User: The target is an immunity protein 35 domain-containing protein, possibly just one domain of it: MDQDIVMRARVMLLSANRRVVRGVEGLWIYRILTRVEPEAYGSKLAYVLVEASTSPLVRDLPERRMALLDEAVAVATALSPANPFRDKVLARALAAKRRELEGPPSAS
The starting binder is an antibody Fv: VH: QVQLQQSGAELVKPGASVKLSCKASGYTSTDRYVYWVKQRPGQGLEWIGEIDTYDGKTNFNEKFKSKATLTVDKSSSTAYMQLSSLTSEDSAVYYCTRGFTRGYWGQGTLVTVSA VL: DIQMTQSPASLSVSVGETVTITCRASENVDGDLAWYQQKQGKSPQLLVYAARNLADGVPSRFSGSGSGTQYSLKINSLQSEDFGSYYCQHVYKPPFTFGGGTKLEIK

The predicted pose of the binder on its target:
């Protein structure tokens, strides 16, 4: 991983001064930081990926929604079984992926 | 390709109501939301509100919450916006649009409120 | 509601110049920001989505940048077809408000 890119992500995270950075910005930050500190940032990445799949930006892009959810499952699955957030973020990602495969939830 | 065809220009009197339509063709089942935008002559764009065409749930800019009513007819792929209690400030072009990343916009409907 | 403050309101420039239009959100929108071009008498057209991604068919002389509350649209080497009005819009959470617009005029 390029150290300049990692430093830029750390600076952006610190400058945001928030517990969780969401949206496109959060995805960029957490993808980078998860590569170097997977146990520290992987649960946040999985969380933000699931939120991004419900974003207005991807309302008309089902392949993009599924790609985000697949990434969320993969990231959560890669967390150590000892990680206290793993089961929660994995269950959330799997539930979101199941809903996406079944179609829009309001059809009933 | 998605195309949004809007209803024709309206000339109406103050206090009346008008119902604008937005018909989608080439629509795919993945596009759920339709939202509406107002543009007064020589002015900028204002987001009015949106409707989820799947369940009919709406979100509004508070400025328009009592002015606009959004509905959808799934069988004809047509979304509607009714504007009530019209005043001269409602004279504008109204656009319907779908998708934030592809930017499908209707051609606009001119509403003129005149005594 | 998130307020979008766009500047400048108008700009008079010549073909070949470089222009930067800015948009400030009243709270963080995390890069969920779009830019539109509207030529006179036409519907708006998407230029940039997610702060920095060009929509299909948009020339590479356009670029979007920014993060948090501060965003910019840059047009390098202006062409005659680039004159018109430009709007930012956040797409972070409803209501999805627009900036006040920038009218780009030929000098």
């Amino acid at each position: 991983m390029d150290q300049d890119i990692v430093m830029r992500a750390r600076v952006m995270l610190l400058s945001a001064n928030r517990r969780v950075v969401r949206g496109v910005e959060g995805l960029w930050i957490y993808r980078i930081l998860t590569r170097v500190e997977p146990e520290a940032y992987g649960s946040k990445l999985a969380y933000v990926l699931v939120e991004a799949s419900t974003s207005p930006l991807v309302r008309d892009l089902p392949e993009r929604r599924m790609a985000l959810l697949d990434e969320a499952v993969a990231v959560a699955t890669a967390l150590s079984p000892a990680n206290p957030f793993r089961d929660k973020v994995l269950a959330r990602a799997l539930a979101a992926k199941r809903r996406e495969l079944e179609g829009p939830p309001s059809a009933s | 390709q998605v195309q949004l065809q809007q209803s024709g220009a309206e000339l109406v009197k103050p206090g009346a109501s008008v119902k604008l339509s937005c018909k989608a063709s080439g629509y795919t089942s993945t596009d759920r939301y339709v939202y509406w935008v107002k543009q007064r002559p020589g002015q900028g764009l204002e987001w009015i509100g949106e409707i989820d065409t799947y369940d009919g749930k709406t979100n509004f800019n508070e400025k328009f919450k009592s002015k606009a009513t959004l509905t959808v007819d799934k069988s004809s792929s047509t979304a509607y916006m009714q504007l009530s209690s019209l005043t001269s400030e409602d004279s504008a072009v109204y656009y319907c649009t779908r998708g934030f990343t592809r930017g499908y916009w209707g051609q606009g409907t001119l509403v003129t409120v005149s005594a | 509601d998130i307020q979008m403050t766009q500047s400048p309101a108008s700009l008079s420039v010549s073909v070949g110049e470089t222009v930067t239009i800015t948009c400030r959100a009243s709270e963080n929108v995390d890069g969920d920001l779009a830019w539109y071009q509207q030529k006179q008498g036409k519907s708006p057209q998407l230029l940039v989505y997610a702060a920095r991604n060009l929509a299909d068919g948009v020339p590479s002389r356009f670029s979007g940048s920014g993060s948090g509350t501060q965003y910019s649209l840059k047009i390098n080497s202006l062409q005659s077809e680039d004159f018109g009005s430009y709007y930012c819009q956040h797409v972070y959470k409803p209501p999805f408000t627009f900036g006040g617009g920038t009218k780009l005029e030929i000098k």
Where do they meet?

Reply: Mainly along the target's S55 to P62 stretch. L:D32, L:V91 and H:T101 lie against L57, H:F100 and L:F96 meet P56, and H:E50 forms a salt bridge with R59. To either side, L:D30 reaches R18 and the R22 to E25 segment, and H:Y54 rests on P104.

H: and L: mark the heavy and light chains, each numbered sequentially, and unprefixed residues belong to the target. All structures and binding changes here are computed, with no measurement to confirm them.

User: The first candidate has Y to T at position H:54 and A to I at position L:50. Is binding up, down or flat?

Reply: Down, in the prediction. H:Y54 lies on P104, while L:A50 only grazes V24 and L57. The variant has no reliable pose, so either the lost ring or the added bulk could be responsible.

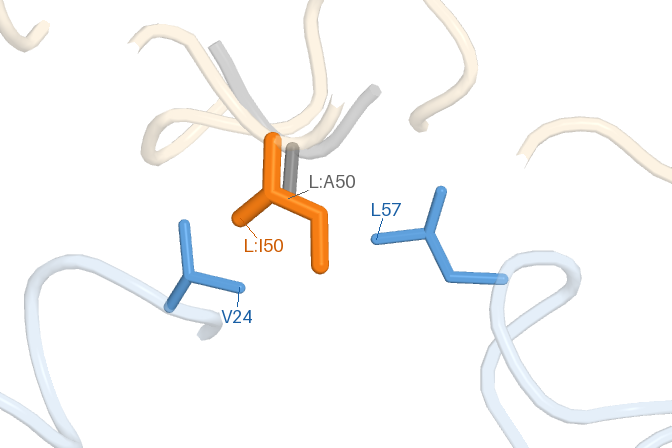
A to I at position L:50 near V24 and L57, with the old side chain gray, the new one orange and target residues blue. Throughout, dashed lines are the polar contacts of just the one model drawn; a bond that most other predictions lack is treated as absent in the text.

User: Does Y to N at position H:54, alone, strengthen the hold on the target?

Reply: No, predicted binding gets weaker. The new contacts are uncertain, but aromatic rings stack well on proline, and a small amide probably cannot cover P104 as tyrosine does.

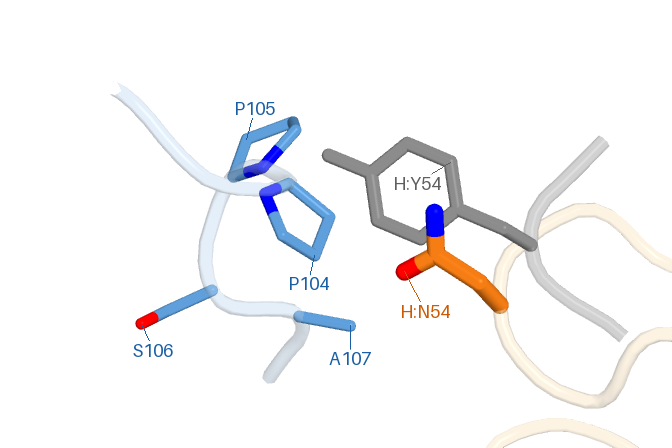
Y to N at position H:54, beside P104 to A107.

User: Does G to L at position L:31 make the association less stable?

Reply: Yes, it is predicted to be less stable. This CDR-L1 glycine brushes V24 and E25. Leucine may crowd them or strain the loop, though there is no trustworthy pose to check.

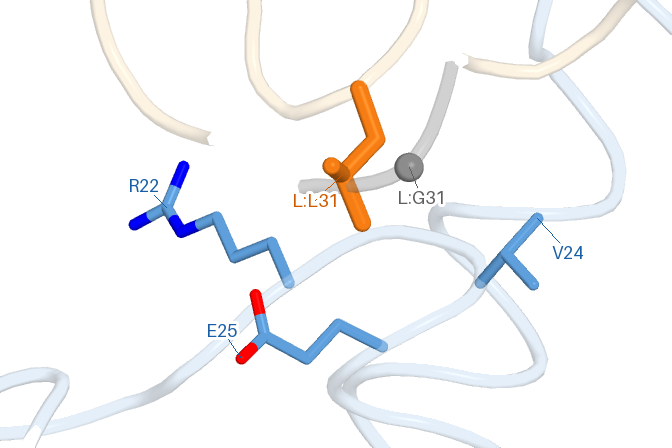
G to L at position L:31, with R22, V24 and E25.

User: What's the verdict on D to T at position H:31?

Reply: Neutral, with predicted binding about the same. H:D31 sits against D60, a like charge. Removing that repulsion might seem helpful, but no benefit emerges, and the threonine's placement is uncertain.

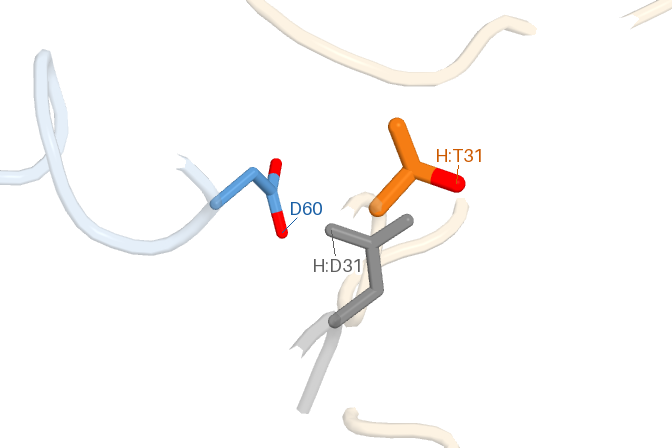
D to T at position H:31, next to D60.

User: Up, down or flat for R to W at position H:32?

Reply: Down, as modelled. H:R32, in CDR-H1, makes only glancing contact with P104. A rigid indole may fit poorly where a flexible, charged chain does, but without a dependable pose the cause stays open.

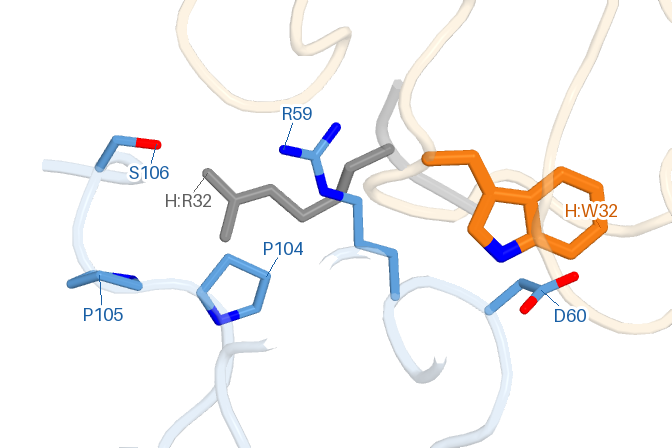
R to W at position H:32, laid onto the earlier design's pose near R59, D60 and P104 to S106.

User: Do Y to E at position H:54 and R to L at position H:102 strengthen binding?

Reply: No, it is expected to weaken. The original residues lie against P104 and L61 respectively, and neither replacement can be placed reliably. Losing the tyrosine again is a plausible cause, though the leucine's effect cannot be separated. The starting design remains the current lead.

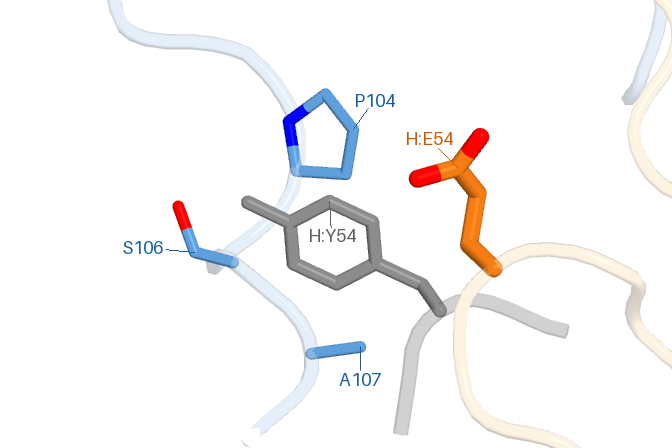
Y to E at position H:54, with P104, S106 and A107.

User: Do G to N at position H:99 and D to E at position L:32 destabilize the association?

Reply: No, it becomes far more stable in the prediction. L:E32 keeps the aspartate's contact with L57 and adds a hydrogen bond to S55, plausibly thanks to its longer reach. In CDR-H3, H:N99 skims both D60 and L61, where glycine skims only D60. Neither swap is tested alone, so the credit belongs to the pair, and both enter the current lead.

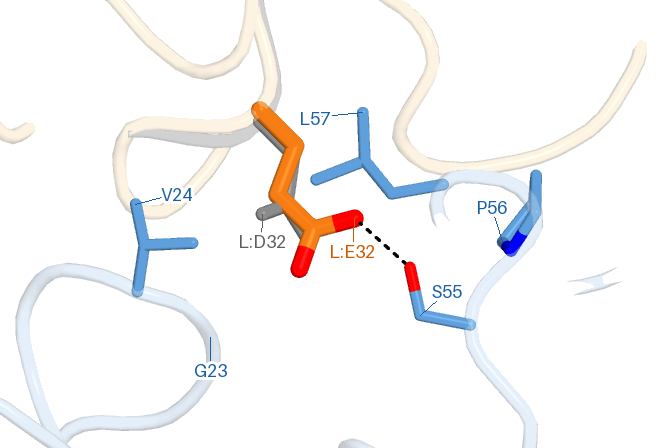
D to E at position L:32, with S55, P56, L57 and V24.

User: What's the verdict on E to M at position H:50?

Reply: Strongly unfavourable, with much weaker predicted binding. H:E50, in CDR-H2, pairs with R59, and neutral methionine cannot form that salt bridge. The variant's pose is unresolved, but the result suggests this charge pair anchors the interface.

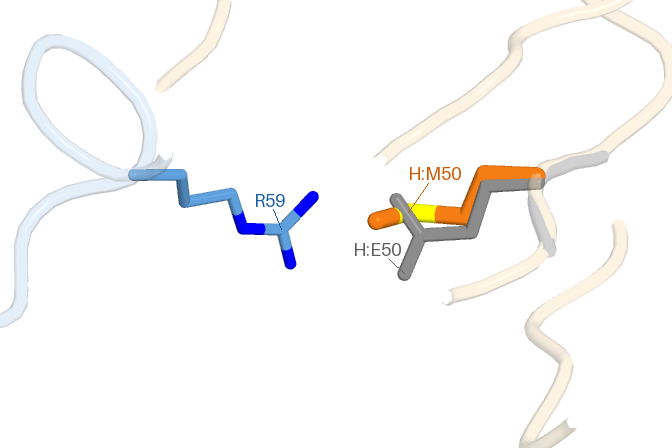
E to M at position H:50, laid onto the earlier design's pose beside R59.

User: Is Y to F at position L:92 up, down or flat?

Reply: Flat, as computed. Either ring at this CDR-L3 position just brushes P56, so the hydroxyl seems to contribute little. The current lead keeps tyrosine.

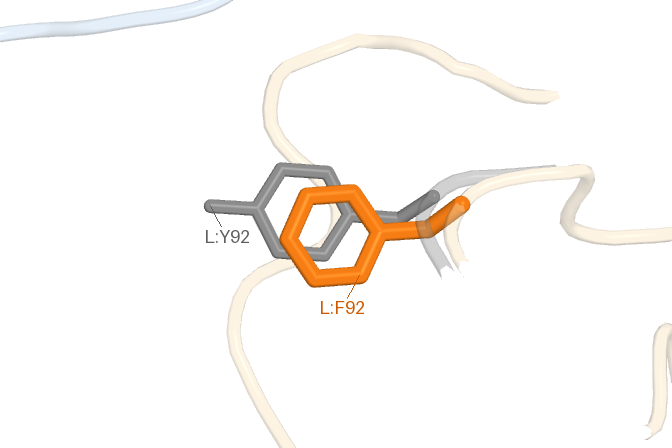
Y to F at position L:92, with no target residue close enough to draw.

User: Does A to I at position L:51 tighten the hold?

Reply: Yes, predicted binding strengthens. This CDR-L2 alanine has no consistent target contact, whereas isoleucine reaches V24. Neighbouring L:A50 also settles against V24, although L:N28 loses its contact with R18. Covering a hydrophobic valine with a branched aliphatic side chain probably supplies the gain. The swap joins the current lead.

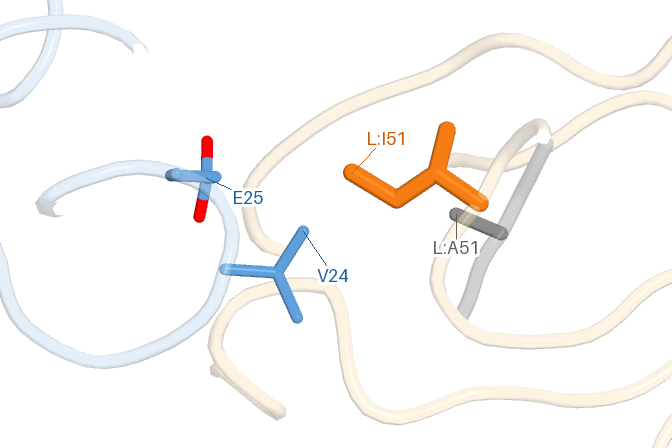
A to I at position L:51, with V24 and E25.

User: Does N to T at position L:53 make the complex less stable?

Reply: No, modelled stability is about the same. Neither residue keeps up a contact with the target, which likely explains the indifference. The swap is not retained.

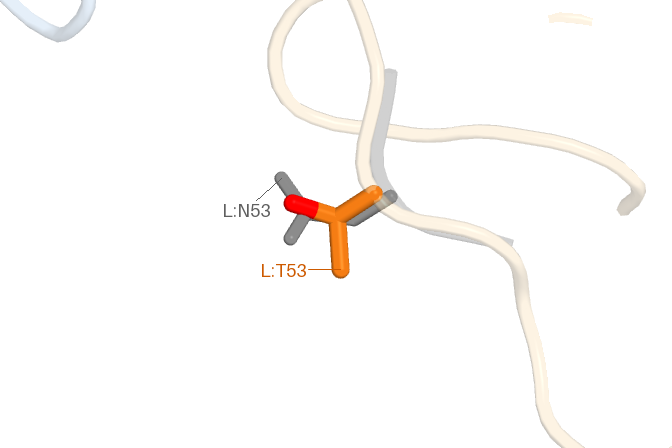
N to T at position L:53, with no target residue near enough to show.

User: And the verdict on R to K at position L:52?

Reply: Unfavourable, with weaker binding predicted. Arginine lightly touches W28. Lysine loses that touch, and framework residue L:S67 comes away from E25. Since the charge is unchanged, arginine's reach or its flat guanidinium group may be what matters.

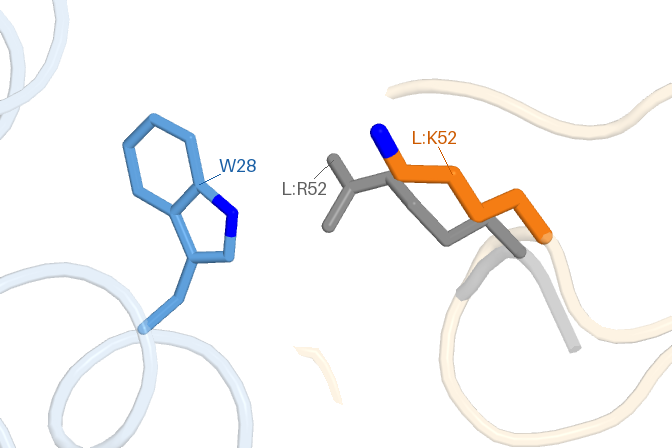
R to K at position L:52, near W28.

User: Up, down or flat for D to T at position L:30 with A to F at position L:50?

Reply: Sharply down, in the prediction. Like aspartate, L:T30 meets R22 and hydrogen-bonds backbone to backbone with V24. It also bonds to the E25 backbone and removes a like charge near E25. L:F50 keeps V24 and adds L57.

Those contacts don't explain the drop. Losing an acid near R18 and R22 could hurt, as could bulk at L:50, but the swaps are not separated.

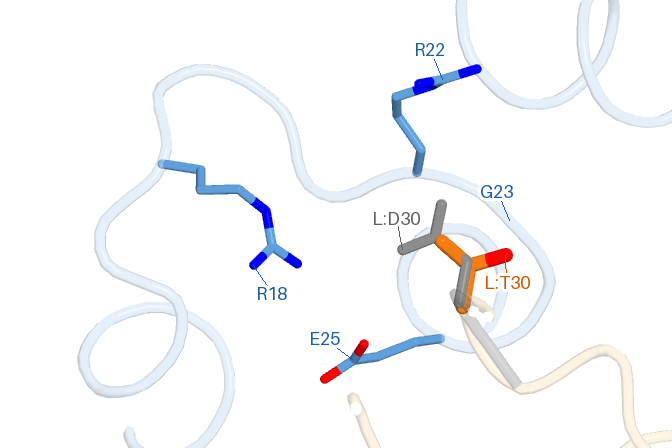
D to T at position L:30, among R18, R22, G23 and E25.

User: Do G to T at position L:31 and Y to R at position L:92 strengthen the grip?

Reply: No, computed binding gets weaker. L:T31 goes beyond glycine's faint contact to hydrogen-bond with the V24 backbone. However, L:D30 loses its own backbone bond there and no longer sits near E25, and H:Y54 loses contact with A107. L:R92 grazes P56 as tyrosine does, but also brings a positive charge toward R22. Either swap could be responsible, though the earlier leucine result also suggests L:31 is best left as glycine.

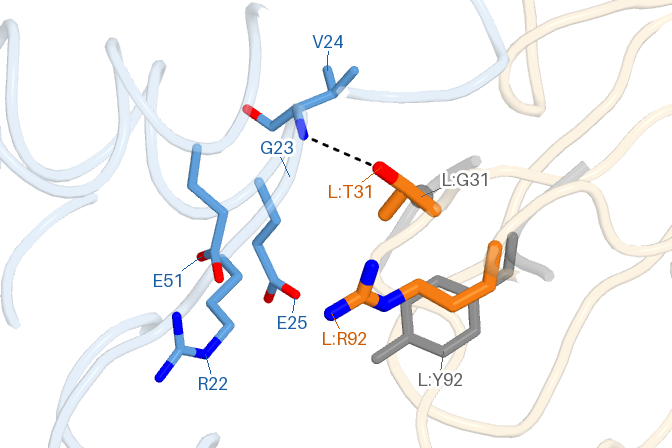
G to T at position L:31 and Y to R at position L:92, with R22 to E25 and E51.

User: Does Y to Q at position H:35 make the association less stable?

Reply: No, it is predicted to become more stable. H:Y35 hydrogen-bonds to R59, which glutamine only just reaches. Meanwhile, H:T101 trades its packing against L57 for a hydrogen bond to that residue's backbone, and H:R102 moves near the like-charged R64. The smaller side chain may let CDR-H3 settle better, though these mixed changes don't fully explain the gain. The current lead takes this swap.

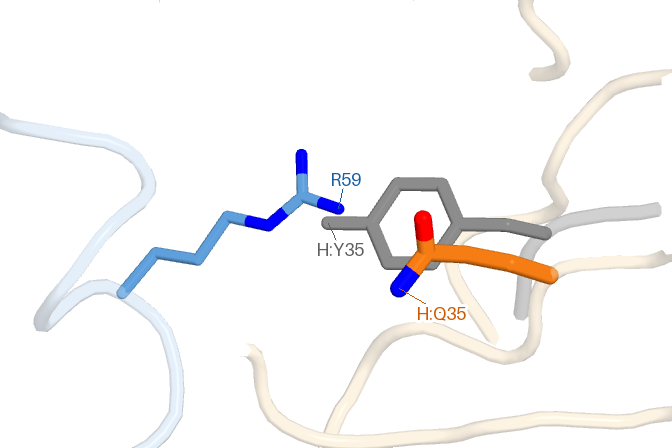
Y to Q at position H:35, beside R59.

User: What's the verdict on A to W at position L:50?

Reply: Unfavourable, as predicted binding weakens. Alanine meets only V24, while tryptophan spreads over S55, L57 and V58 too. But L:E32 loses L57 and L:F96 loses R59, so the ring seems to displace useful contacts. This fits the declines in the paired candidates carrying isoleucine or phenylalanine here.

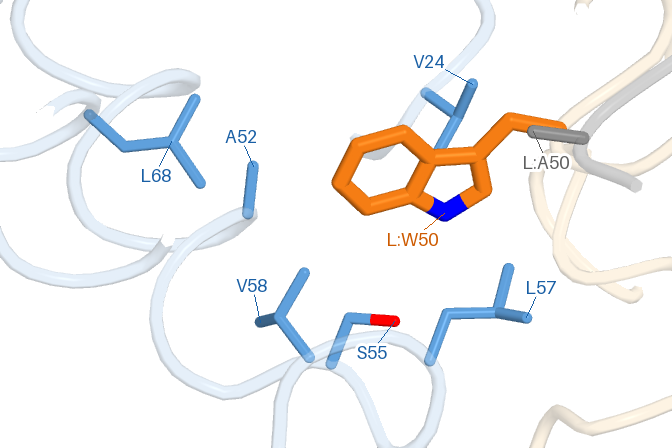
A to W at position L:50, with V24, S55, L57 and V58.

User: Is N to R at position L:28 up, down or flat?

Reply: Flat, as modelled. Asparagine skims R18 and E25, while arginine lies against R18. The added contact and the charge repulsion may cancel. The current lead is unchanged.

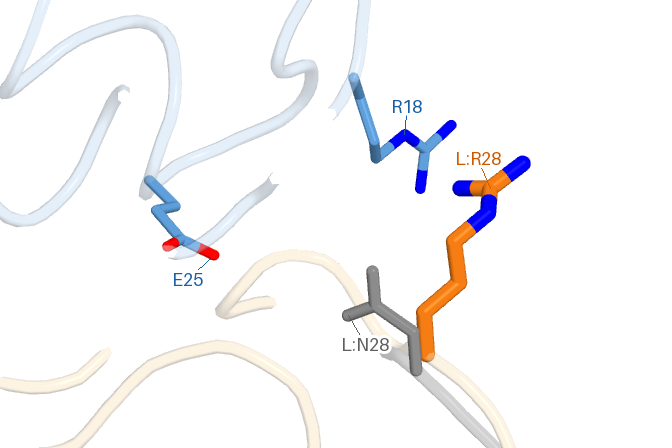
N to R at position L:28, with R18 and E25.

User: Which design comes out best overall?

Reply: The one carrying G to N at position H:99, D to E at position L:32, A to I at position L:51 and Y to Q at position H:35. It is predicted to bind far better than the start, with a confidently modelled interface.

Its sequence is: VH: QVQLQQSGAELVKPGASVKLSCKASGYTSTDRYVQWVKQRPGQGLEWIGEIDTYDGKTNFNEKFKSKATLTVDKSSSTAYMQLSSLTSEDSAVYYCTRNFTRGYWGQGTLVTVSA VL: DIQMTQSPASLSVSVGETVTITCRASENVDGELAWYQQKQGKSPQLLVYAIRNLADGVPSRFSGSGSGTQYSLKINSLQSEDFGSYYCQHVYKPPFTFGGGTKLEIK

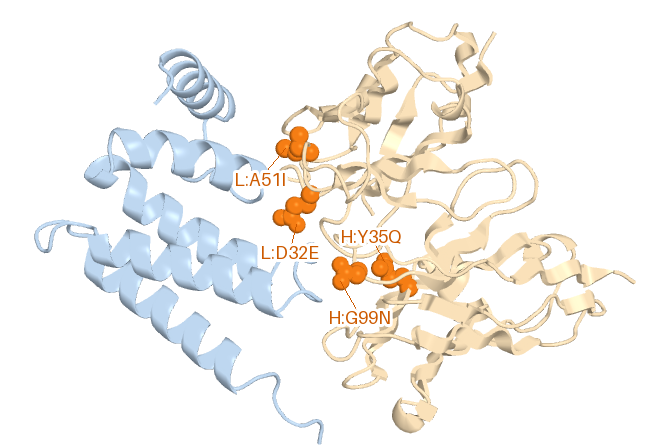
The whole final complex, with the target pale blue, the binder pale orange and the changed side chains as orange spheres.

User: So what does this target want from a binder?

Reply: Along the central loop, the predictions favor an acid at H:50 for R59, aromatic rings at H:100 and L:96 against P56, and L:V91 against L57. They also favor L:E32 reaching S55, together with H:N99, and glutamine over tyrosine at H:35, with H:T101 bonding to the L57 backbone.

On one flank, they favor tyrosine at H:54, which in the final model lies on P104 and P105 and hydrogen-bonds to their backbone. On the other, they favor isoleucine at L:51 beside a small L:A50 to cover V24, and arginine at L:52 near W28. L:D30 forms a salt bridge with R18 in that model and seems worth keeping, though it is never changed alone.

They argue against neutralizing H:E50, replacing the H:Y54 ring with a small polar residue, putting tryptophan at H:32, or enlarging L:G31 or L:A50. Extra contacts do not guarantee stronger predicted binding, especially when they displace existing ones.